Scientist: The target is ribonuclease VapC from Pseudomonadota: MTLVVDASVACKWFIAEANTADAEALLVGGSLLLAPDLIVPEVCNVACLKLRRGEIASDQAAAMVDGLPDLFDELVPSVQLAGRAFAIASTLAHPAYDCFYLALAELRGMRLVTADRRLLGRLARTPWARLLVDLGNGAIGTS

The starting minibinder is: EEELEEEADSLEDFGDEFQEVLDFVREDYDRRLEGSDEDGVRRLRREKKRFLREPIRAFFSGDEEAFEEMLEQFDELKERIDRQ

Modelled complex:
């Protein structure tokens, strides 16, 4: 099975949070994992914020940023997704960054696994709800 | 005695060792990937992800014993790979 993963899930591979076990199951479960390459600056920003708050050490922050790409089977250049991501964002009146993930999932016929409660709630009554998988659902990687 | 200096050598001092693990795994898998067809590339990338899960967990846990044990297992694996 092939899945798109966003930063809300990928960060759990490094930092223990709710549903970290579910996120780790994606790494060992045999699924191919994809993301838009903009996931790199997103995770970099998370690492920076956690470092400033004293939640992780500086070596951990650096390792998070450097190690992230090794956990994906493909990082898709965001330039290839921008046109469709913009169209989705305009239709939804929703921030464009999330829509790159939706665009990738749509264009590749895949689902987006997310732990982002706002995204799940925002899209629940839109056509894009069918692309989403809630990380906390517990069904990921079992089918 | 060395007690105060040893405490300054906490887990964050293991960042260089963890980076060595990442560098070795990345280099080893990049080498294997160069000669692989599409199915081989997919298999090797999945293997890399599965391999990296435990080193990452050990490093980010803050548990020095778990990390040192992982480093010992990695050193054994590194010697085996270098022999090939």
């Amino acid at each position: 099975m092939t899945l798109v993963v966003d930063a809300s899930v990928a960060c759990k591979w490094f930092i223990a949070e709710a549903n970290t076990a579910d996120a780790e199951a994606l790494l060992v479960g045999g699924s191919l994992l994809l993301a838009p390459d903009l996931i790199v600056p997103e995770v970099c920003n998370v690492a920076c914020l956690k470092l400033r708050r004293g939640e992780i050490a500086s070596d951990q922050a650096a390792a998070m940023v450097d190690g992230l790409p090794d956990l994906f089977d493909e990082l898709v250049p965001s330039v290839q997704l921008a046109g469709r991501a913009f169209a989705i964002a305009s239709t939804l009146a929703h921030p464009a960054y999330d829509c790159f993930y939706l665009a990738l999932a749509e264009l590749r016929g895949m689902r987006l696994v997310t732990a982002d409660r706002r995204l799940l709630g925002r899209l629940a009554r839109t056509p894009w709800a069918r692309l989403l998988v809630d990380l906390g659902n517990g069904a990921i990687g079992t089918s | 005695e060395e007690e105060l200096e040893e405490e300054a050598d906490s887990l964050e001092d293991f960042g260089d060792e963890f980076q060595e693990v990442l560098d070795f795994v990345r280099e080893d898998y990049d080498r294997r990937l160069e000669g692989s067809d599409e199915d081989g590339v997919r298999r090797l990338r999945r293997e890399k992800k599965r391999f990296l899960r435990e080193p990452i967990r050990a490093f980010f846990s803050g548990d020095e014993e778990a990390f040192e044990e992982m480093l010992e297992q990695f050193d054994e694996l590194k010697e085996r790979i270098d022999r090939q």

All structures and binding outcomes here are computed predictions, with nothing measured in an assay.

Trial 1 makes the mutations R50H and I56F in the binder's helix 3. What happens?

Colleague: A large predicted loss. H50 still touches target V28 but lacks arginine's hydrogen bond to its backbone. F56 keeps isoleucine's hydrophobic partners, target F14 and L71, and also reaches G67. Either the missing bond or the bulkier ring could be responsible.

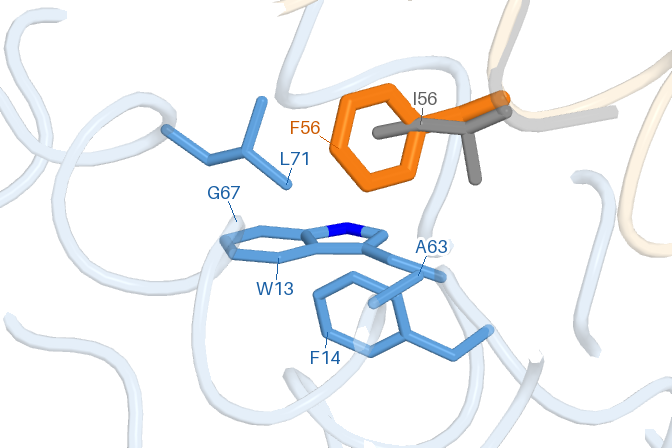
I56F near target F14, G67 and L71, with the old side chain gray, the new one orange and target residues blue. Dashes in these pictures mark polar contacts in a single prediction; only those that persist from model to model count as bonds in the text.

Scientist: Trial 2 stays in that helix with R42Q, R46Q and I56Y.

Colleague: It is predicted to be very damaging, leaving no reliable binding arrangement. The arginines originally lie against target L32 and G30. Removing their charges may hurt, as may forcing tyrosine into isoleucine's hydrophobic site.

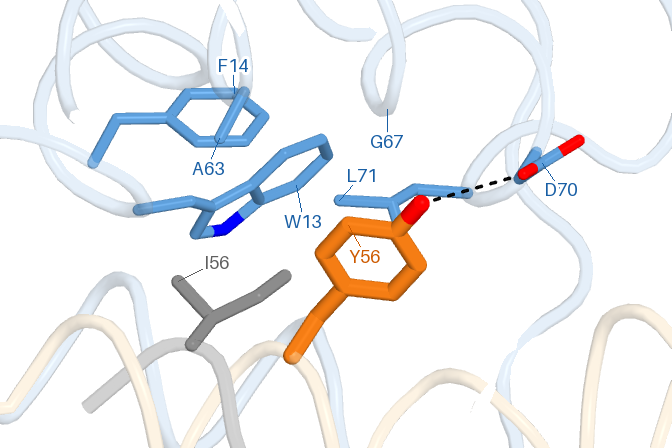
I56Y near target W13, F14 and L71.

Scientist: How about trial 3, L22K in helix 2 with R50M and F59Y in helix 3?

Colleague: The calculation strongly disfavors it. K22 gains a salt bridge to target D66, but M50 loses the bond to V28, and Y59 only grazes A63, where phenylalanine rests against target D59, Q60 and A63. The binder shifts, and its F18 and Q19 lose their contacts.

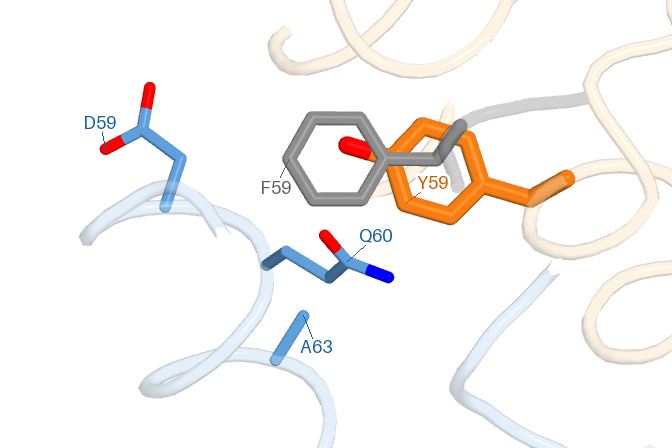
F59Y beside target D59, Q60 and A63.

Scientist: Trial 4 puts L52Y and R53W side by side in helix 3.

Colleague: That underperforms badly in silico, and the binder's placement becomes uncertain. Originally L52 lies against target D70 and L71, and R53 against E24 and V28. Adjacent large rings may not fit there.

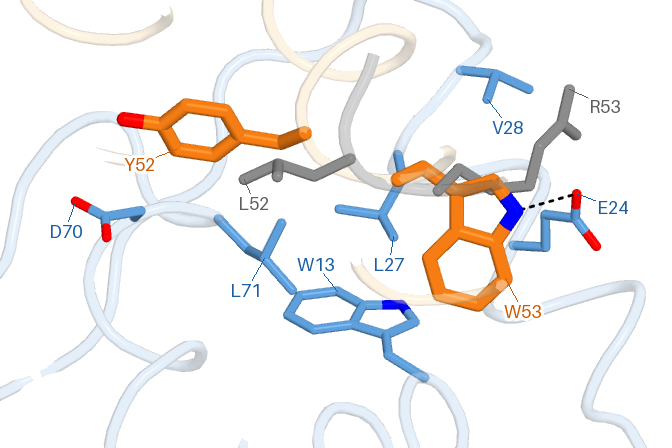
L52Y and R53W near target E24, V28, D70 and L71.

Scientist: And trial 5, with E12S in a loop, Q19K in helix 2 and K49H?

Colleague: A predicted loss. S12 drops a faint contact with target D59, while K19 turns a hydrogen bond to D66 into a salt bridge. In helix 3, H49 touches target L27 and L71 but gives up lysine's salt bridge to D73 and hydrogen bond to the S31 backbone. Shorter and mostly neutral, histidine is a plausible culprit.

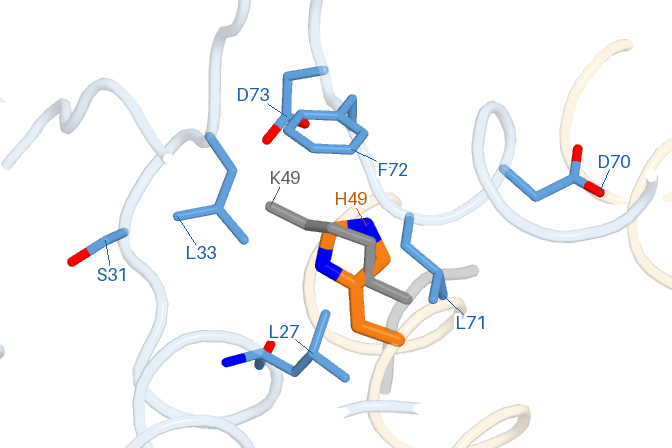
K49H among target L27, S31, L71 and D73.

Scientist: Trial 6 combines Q19H, R45L and R46L.

Colleague: The predicted loss is large, with no trustworthy complex. Leucine's side chain cannot reproduce R45's hydrogen bond to the target D73 backbone, and Q19's bond to D66 is also at stake. Their separate effects are unclear.

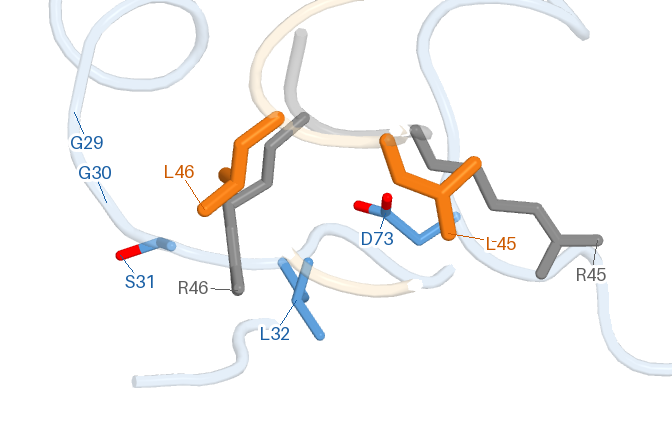
R45L and R46L near target G30, L32 and D73.

Scientist: What do K49F, R53Y and F59Y do in trial 7?

Colleague: They are heavily disfavored, and the calculation cannot place the binder reliably. Phenylalanine cannot supply lysine's polar links to target S31 and D73, and the tyrosines may fit poorly too.

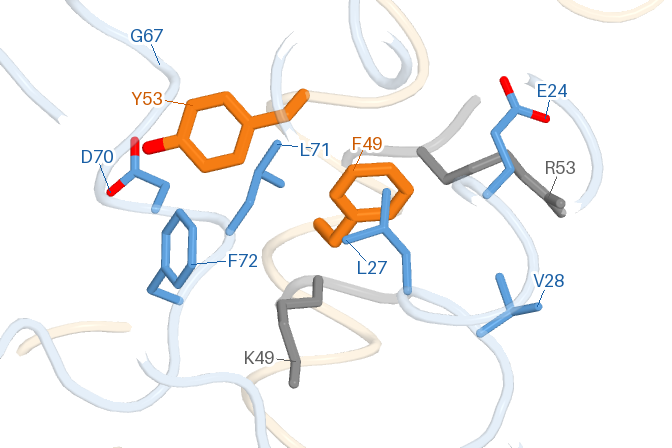
K49F and R53Y laid onto the earlier design's pose, near target E24, L27, V28 and L71.

Scientist: Trial 8 tries G15A in helix 2, plus R45E and R57Y.

Colleague: This is predicted to be severely damaging, again without a dependable arrangement. G15 only brushes target D59 beforehand. R45E puts an acid near target D73, and R57Y removes the charge that pairs with E24, so poorer charge matching is a reasonable suspicion.

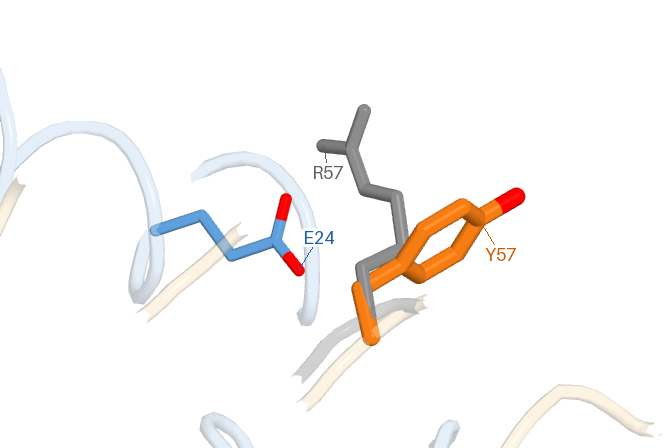
R57Y laid onto the earlier design's pose, beside target E24.

Scientist: Trial 9 brings in the neutral amides L22Q, R53Q and R57N.

Colleague: It underperforms in silico. Q22 loses leucine's light contacts around target D66, and Q53 touches E24 and L27 instead of E24 and V28. Short, uncharged N57 cannot keep the E24 salt bridge. Binder Q19 and R26 also lose hydrogen bonds to D66, so the cost may be shared.

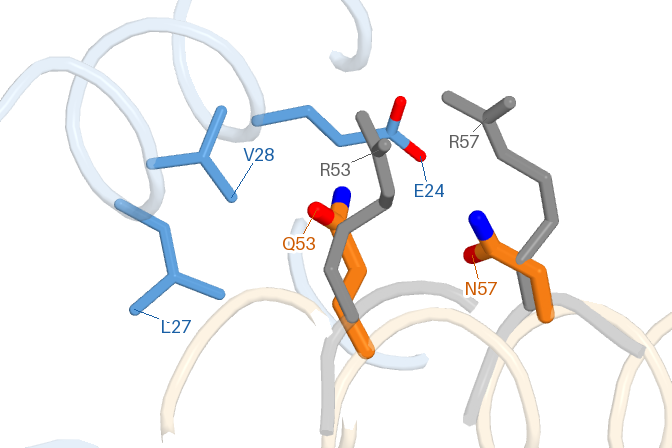
R53Q and R57N near target E24, L27 and V28.

Scientist: Trial 10 has R53L and P55L in helix 3, and Q84D at the C-terminus.

Colleague: A predicted gain, and this becomes the working design. L53 keeps target E24 and V28 and adds L27, a largely hydrophobic patch that suits leucine. Positions 55 and 84 make no steady target contact, though replacing proline may stabilize the helix. Binder R45 gains a salt bridge to D73, while R26 loses one to D66. No mutation can take sole credit.

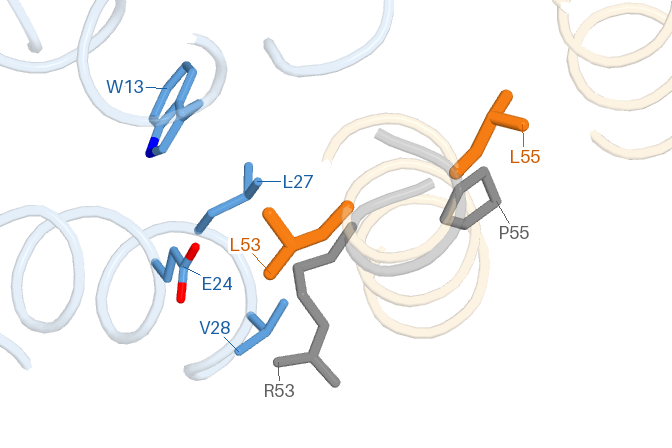
R53L and P55L, with target E24, L27 and V28.

Scientist: Trial 11 adds D28F in helix 2 and F59L.

Colleague: The pair is predicted to be tolerated, without a gain, so neither is kept. Position 28 stays off the target. Smaller L59 keeps target D59 and Q60, loses A63 and gains a backbone hydrogen bond to Q60. Elsewhere, binder K49 loses its bond to S31.

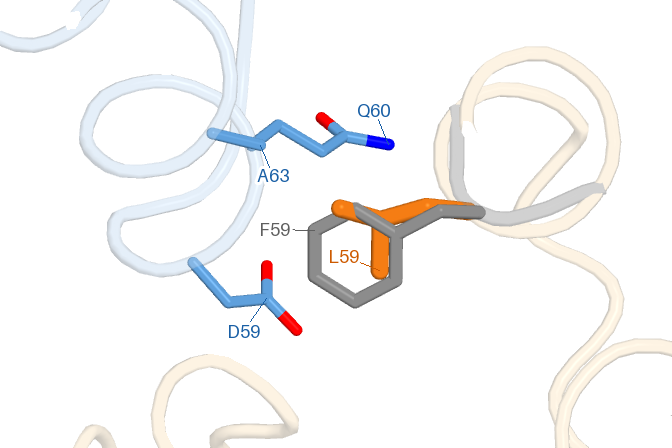
F59L beside target D59, Q60 and A63.

Scientist: What about trial 12: E1S at the N-terminus, E12R and Q19R?

Colleague: It is predicted to be advantageous, and all three enter the working design. R19 turns a simple contact with target D66 into a salt bridge. Positions 1 and 12 have no steady contacts, but shedding negative charge may help against this acidic face. The bridge alone may not explain it, since K19 forms one in trial 5 too.

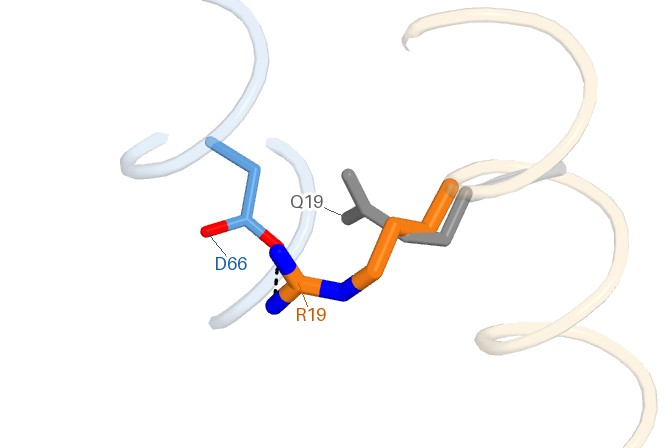
Q19R beside target D66.

Scientist: Trial 13 follows with R19H, K49R and I56E.

Colleague: A large predicted loss, with no reliable docking. Histidine is poorly suited to keeping the bridge to target D66, and glutamate brings charge to the site against target F14 and L71. K49R preserves charge, and its own effect is unknown.

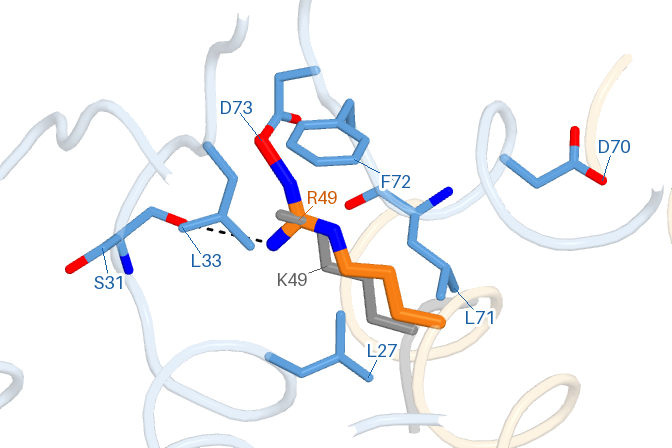
K49R near target L27, S31 and D73.

Scientist: In trial 14, the binder gets F14Y in a loop, R26Y in helix 2 and R42F.

Colleague: It underperforms sharply in silico. Y14 loses a faint contact with target D59, and F42 gains one with G30. Y26 still touches D70 but cannot form arginine's salt bridge, and binder K48 loses its bridge there as well. Leaving D70 without these partners probably matters.

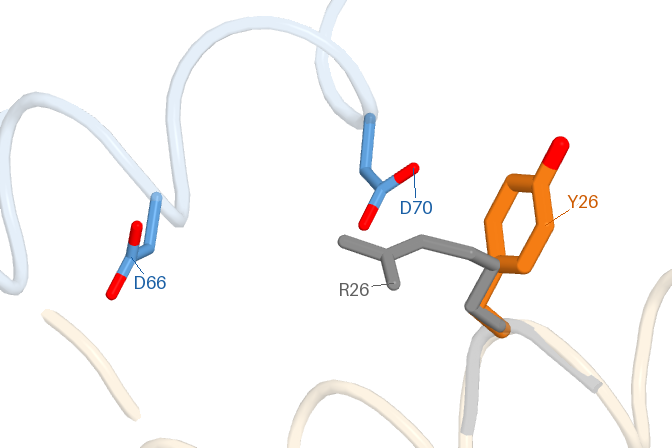
R26Y near target D66 and D70.

Scientist: Trial 15 pairs F59L with D75A in helix 4.

Colleague: The calculation favors it, and both join the working design. L59 again trades target A63 for a backbone bond to Q60, and binder F14's backbone bonds to target D59. A75 makes no target contact. Similar changes bring no gain in trial 11, so the difference may lie in D75A, the absence of D28F or the mutations from trial 12.

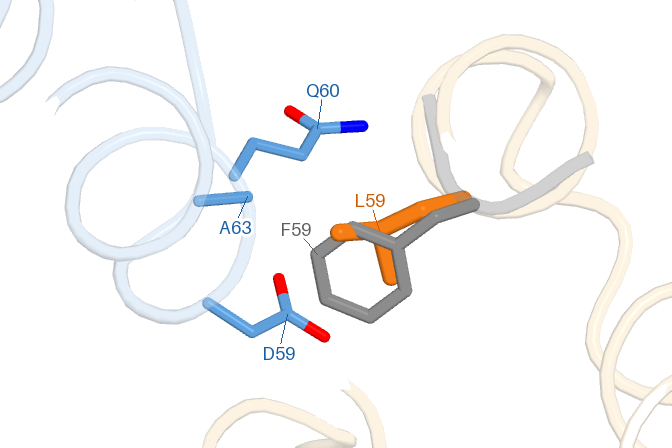
F59L against target D59, Q60 and A63.

Scientist: Trial 16 tries D28F, R50K and R57K.

Colleague: They are predicted to be tolerated, about level with the working design, which stays. F28 remains off the target, K50 still touches target V28, and K57 keeps the E24 salt bridge. Lysine seems an adequate substitute at both sites.

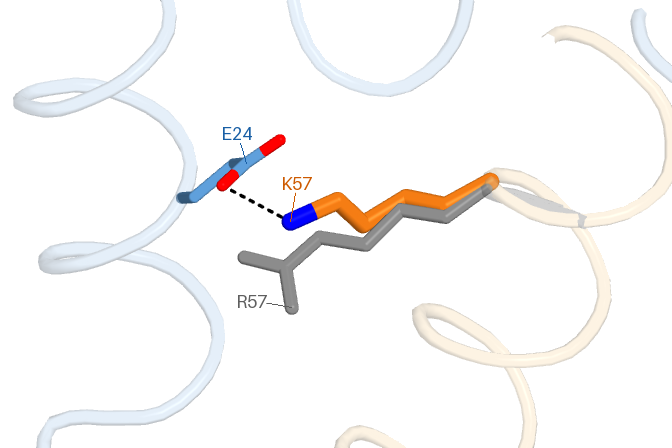
R57K beside target E24.

Scientist: And R12F, L52I and F60Y in trial 17?

Colleague: They are predicted to be highly damaging. F12 loses a slight contact with target D59, and binder D13 and F14 also let go of it. I52 retains target D70 and L71. At the end of helix 3, Y60 keeps Q60 but exchanges target F14 and M64 for A16. Its hydroxyl may be unwelcome in that hydrophobic site.

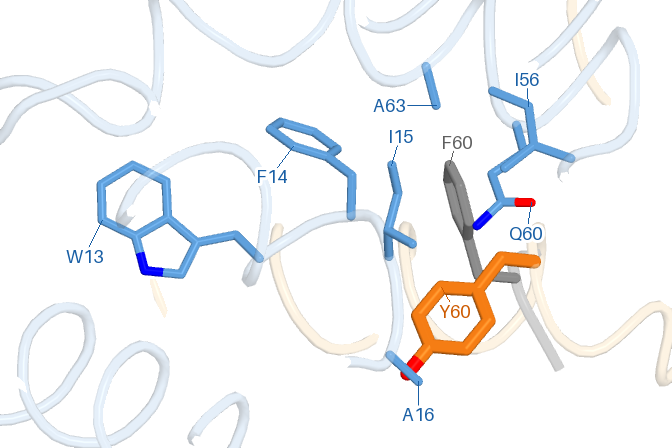
F60Y near target F14, A16 and Q60.

Scientist: Trial 18 combines D13Y in a loop with R50Q and L59I.

Colleague: The calculation finds it neutral, so the working design is unchanged. Y13 removes a like-charge pairing with target D59 and adds contact with S58. Q50 keeps V28, and I59 reaches A63 while retaining the backbone bond to Q60. Binder K48 loses some contact with D70. The contacts don't reveal why there is no net gain.

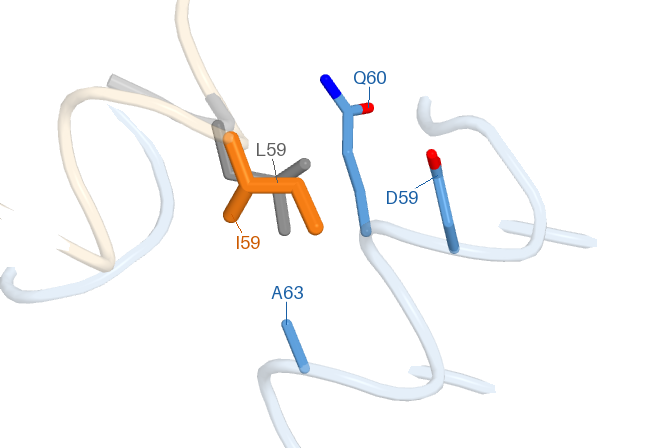
L59I beside target D59, Q60 and A63.

Scientist: Which design is best overall?

Colleague: The one from trial 15, with a confidently modelled interface and a large predicted gain over the start. It carries E1S, E12R, Q19R, R53L, P55L, F59L, D75A and Q84D.

Its sequence is: SEELEEEADSLRDFGDEFREVLDFVREDYDRRLEGSDEDGVRRLRREKKRFLLELIRALFSGDEEAFEEMLEQFAELKERIDRD

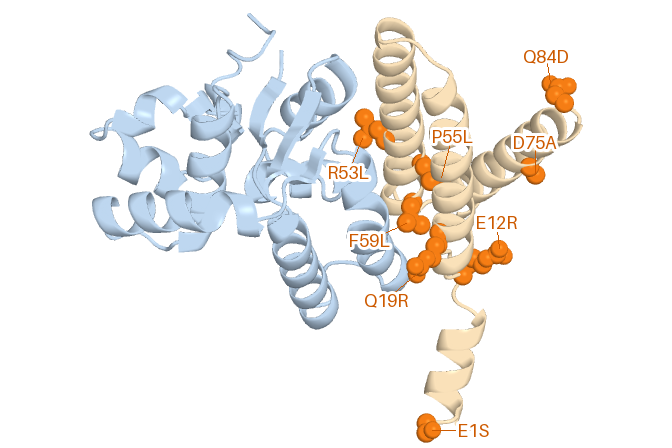
The whole final complex, with the target pale blue, the binder pale orange and side chains that differ from the start as orange spheres.

Scientist: So what does this target want from a binder?

Colleague: The predictions favor a hydrophobic strip along helix 3 with positive charges around it, though every trial mixes mutations, so individual preferences are inferences. Binder L52 and I56 cover target L71, L53 meets L27, and I56 and F60 meet target F14. In helix 2, binder F18 and L22 lie against the target helix bearing A63 and G67. Position 59 accepts leucine, isoleucine or phenylalanine.

The target's acids call for long, basic side chains: binder R19 for D66, R26 and K48 for D70, R45 and K49 for D73, and arginine or lysine at 57 for E24. Position 50 appears more forgiving, accepting lysine or glutamine in the later designs.

The calculations disfavor combinations that remove those charge pairs, put an acid at 45 or 56, place aromatic rings at 52, 53 or 56, or introduce tyrosine at 59 or 60. They favor keeping the strip nonpolar and close-fitting, with a positive partner for each of those target acids.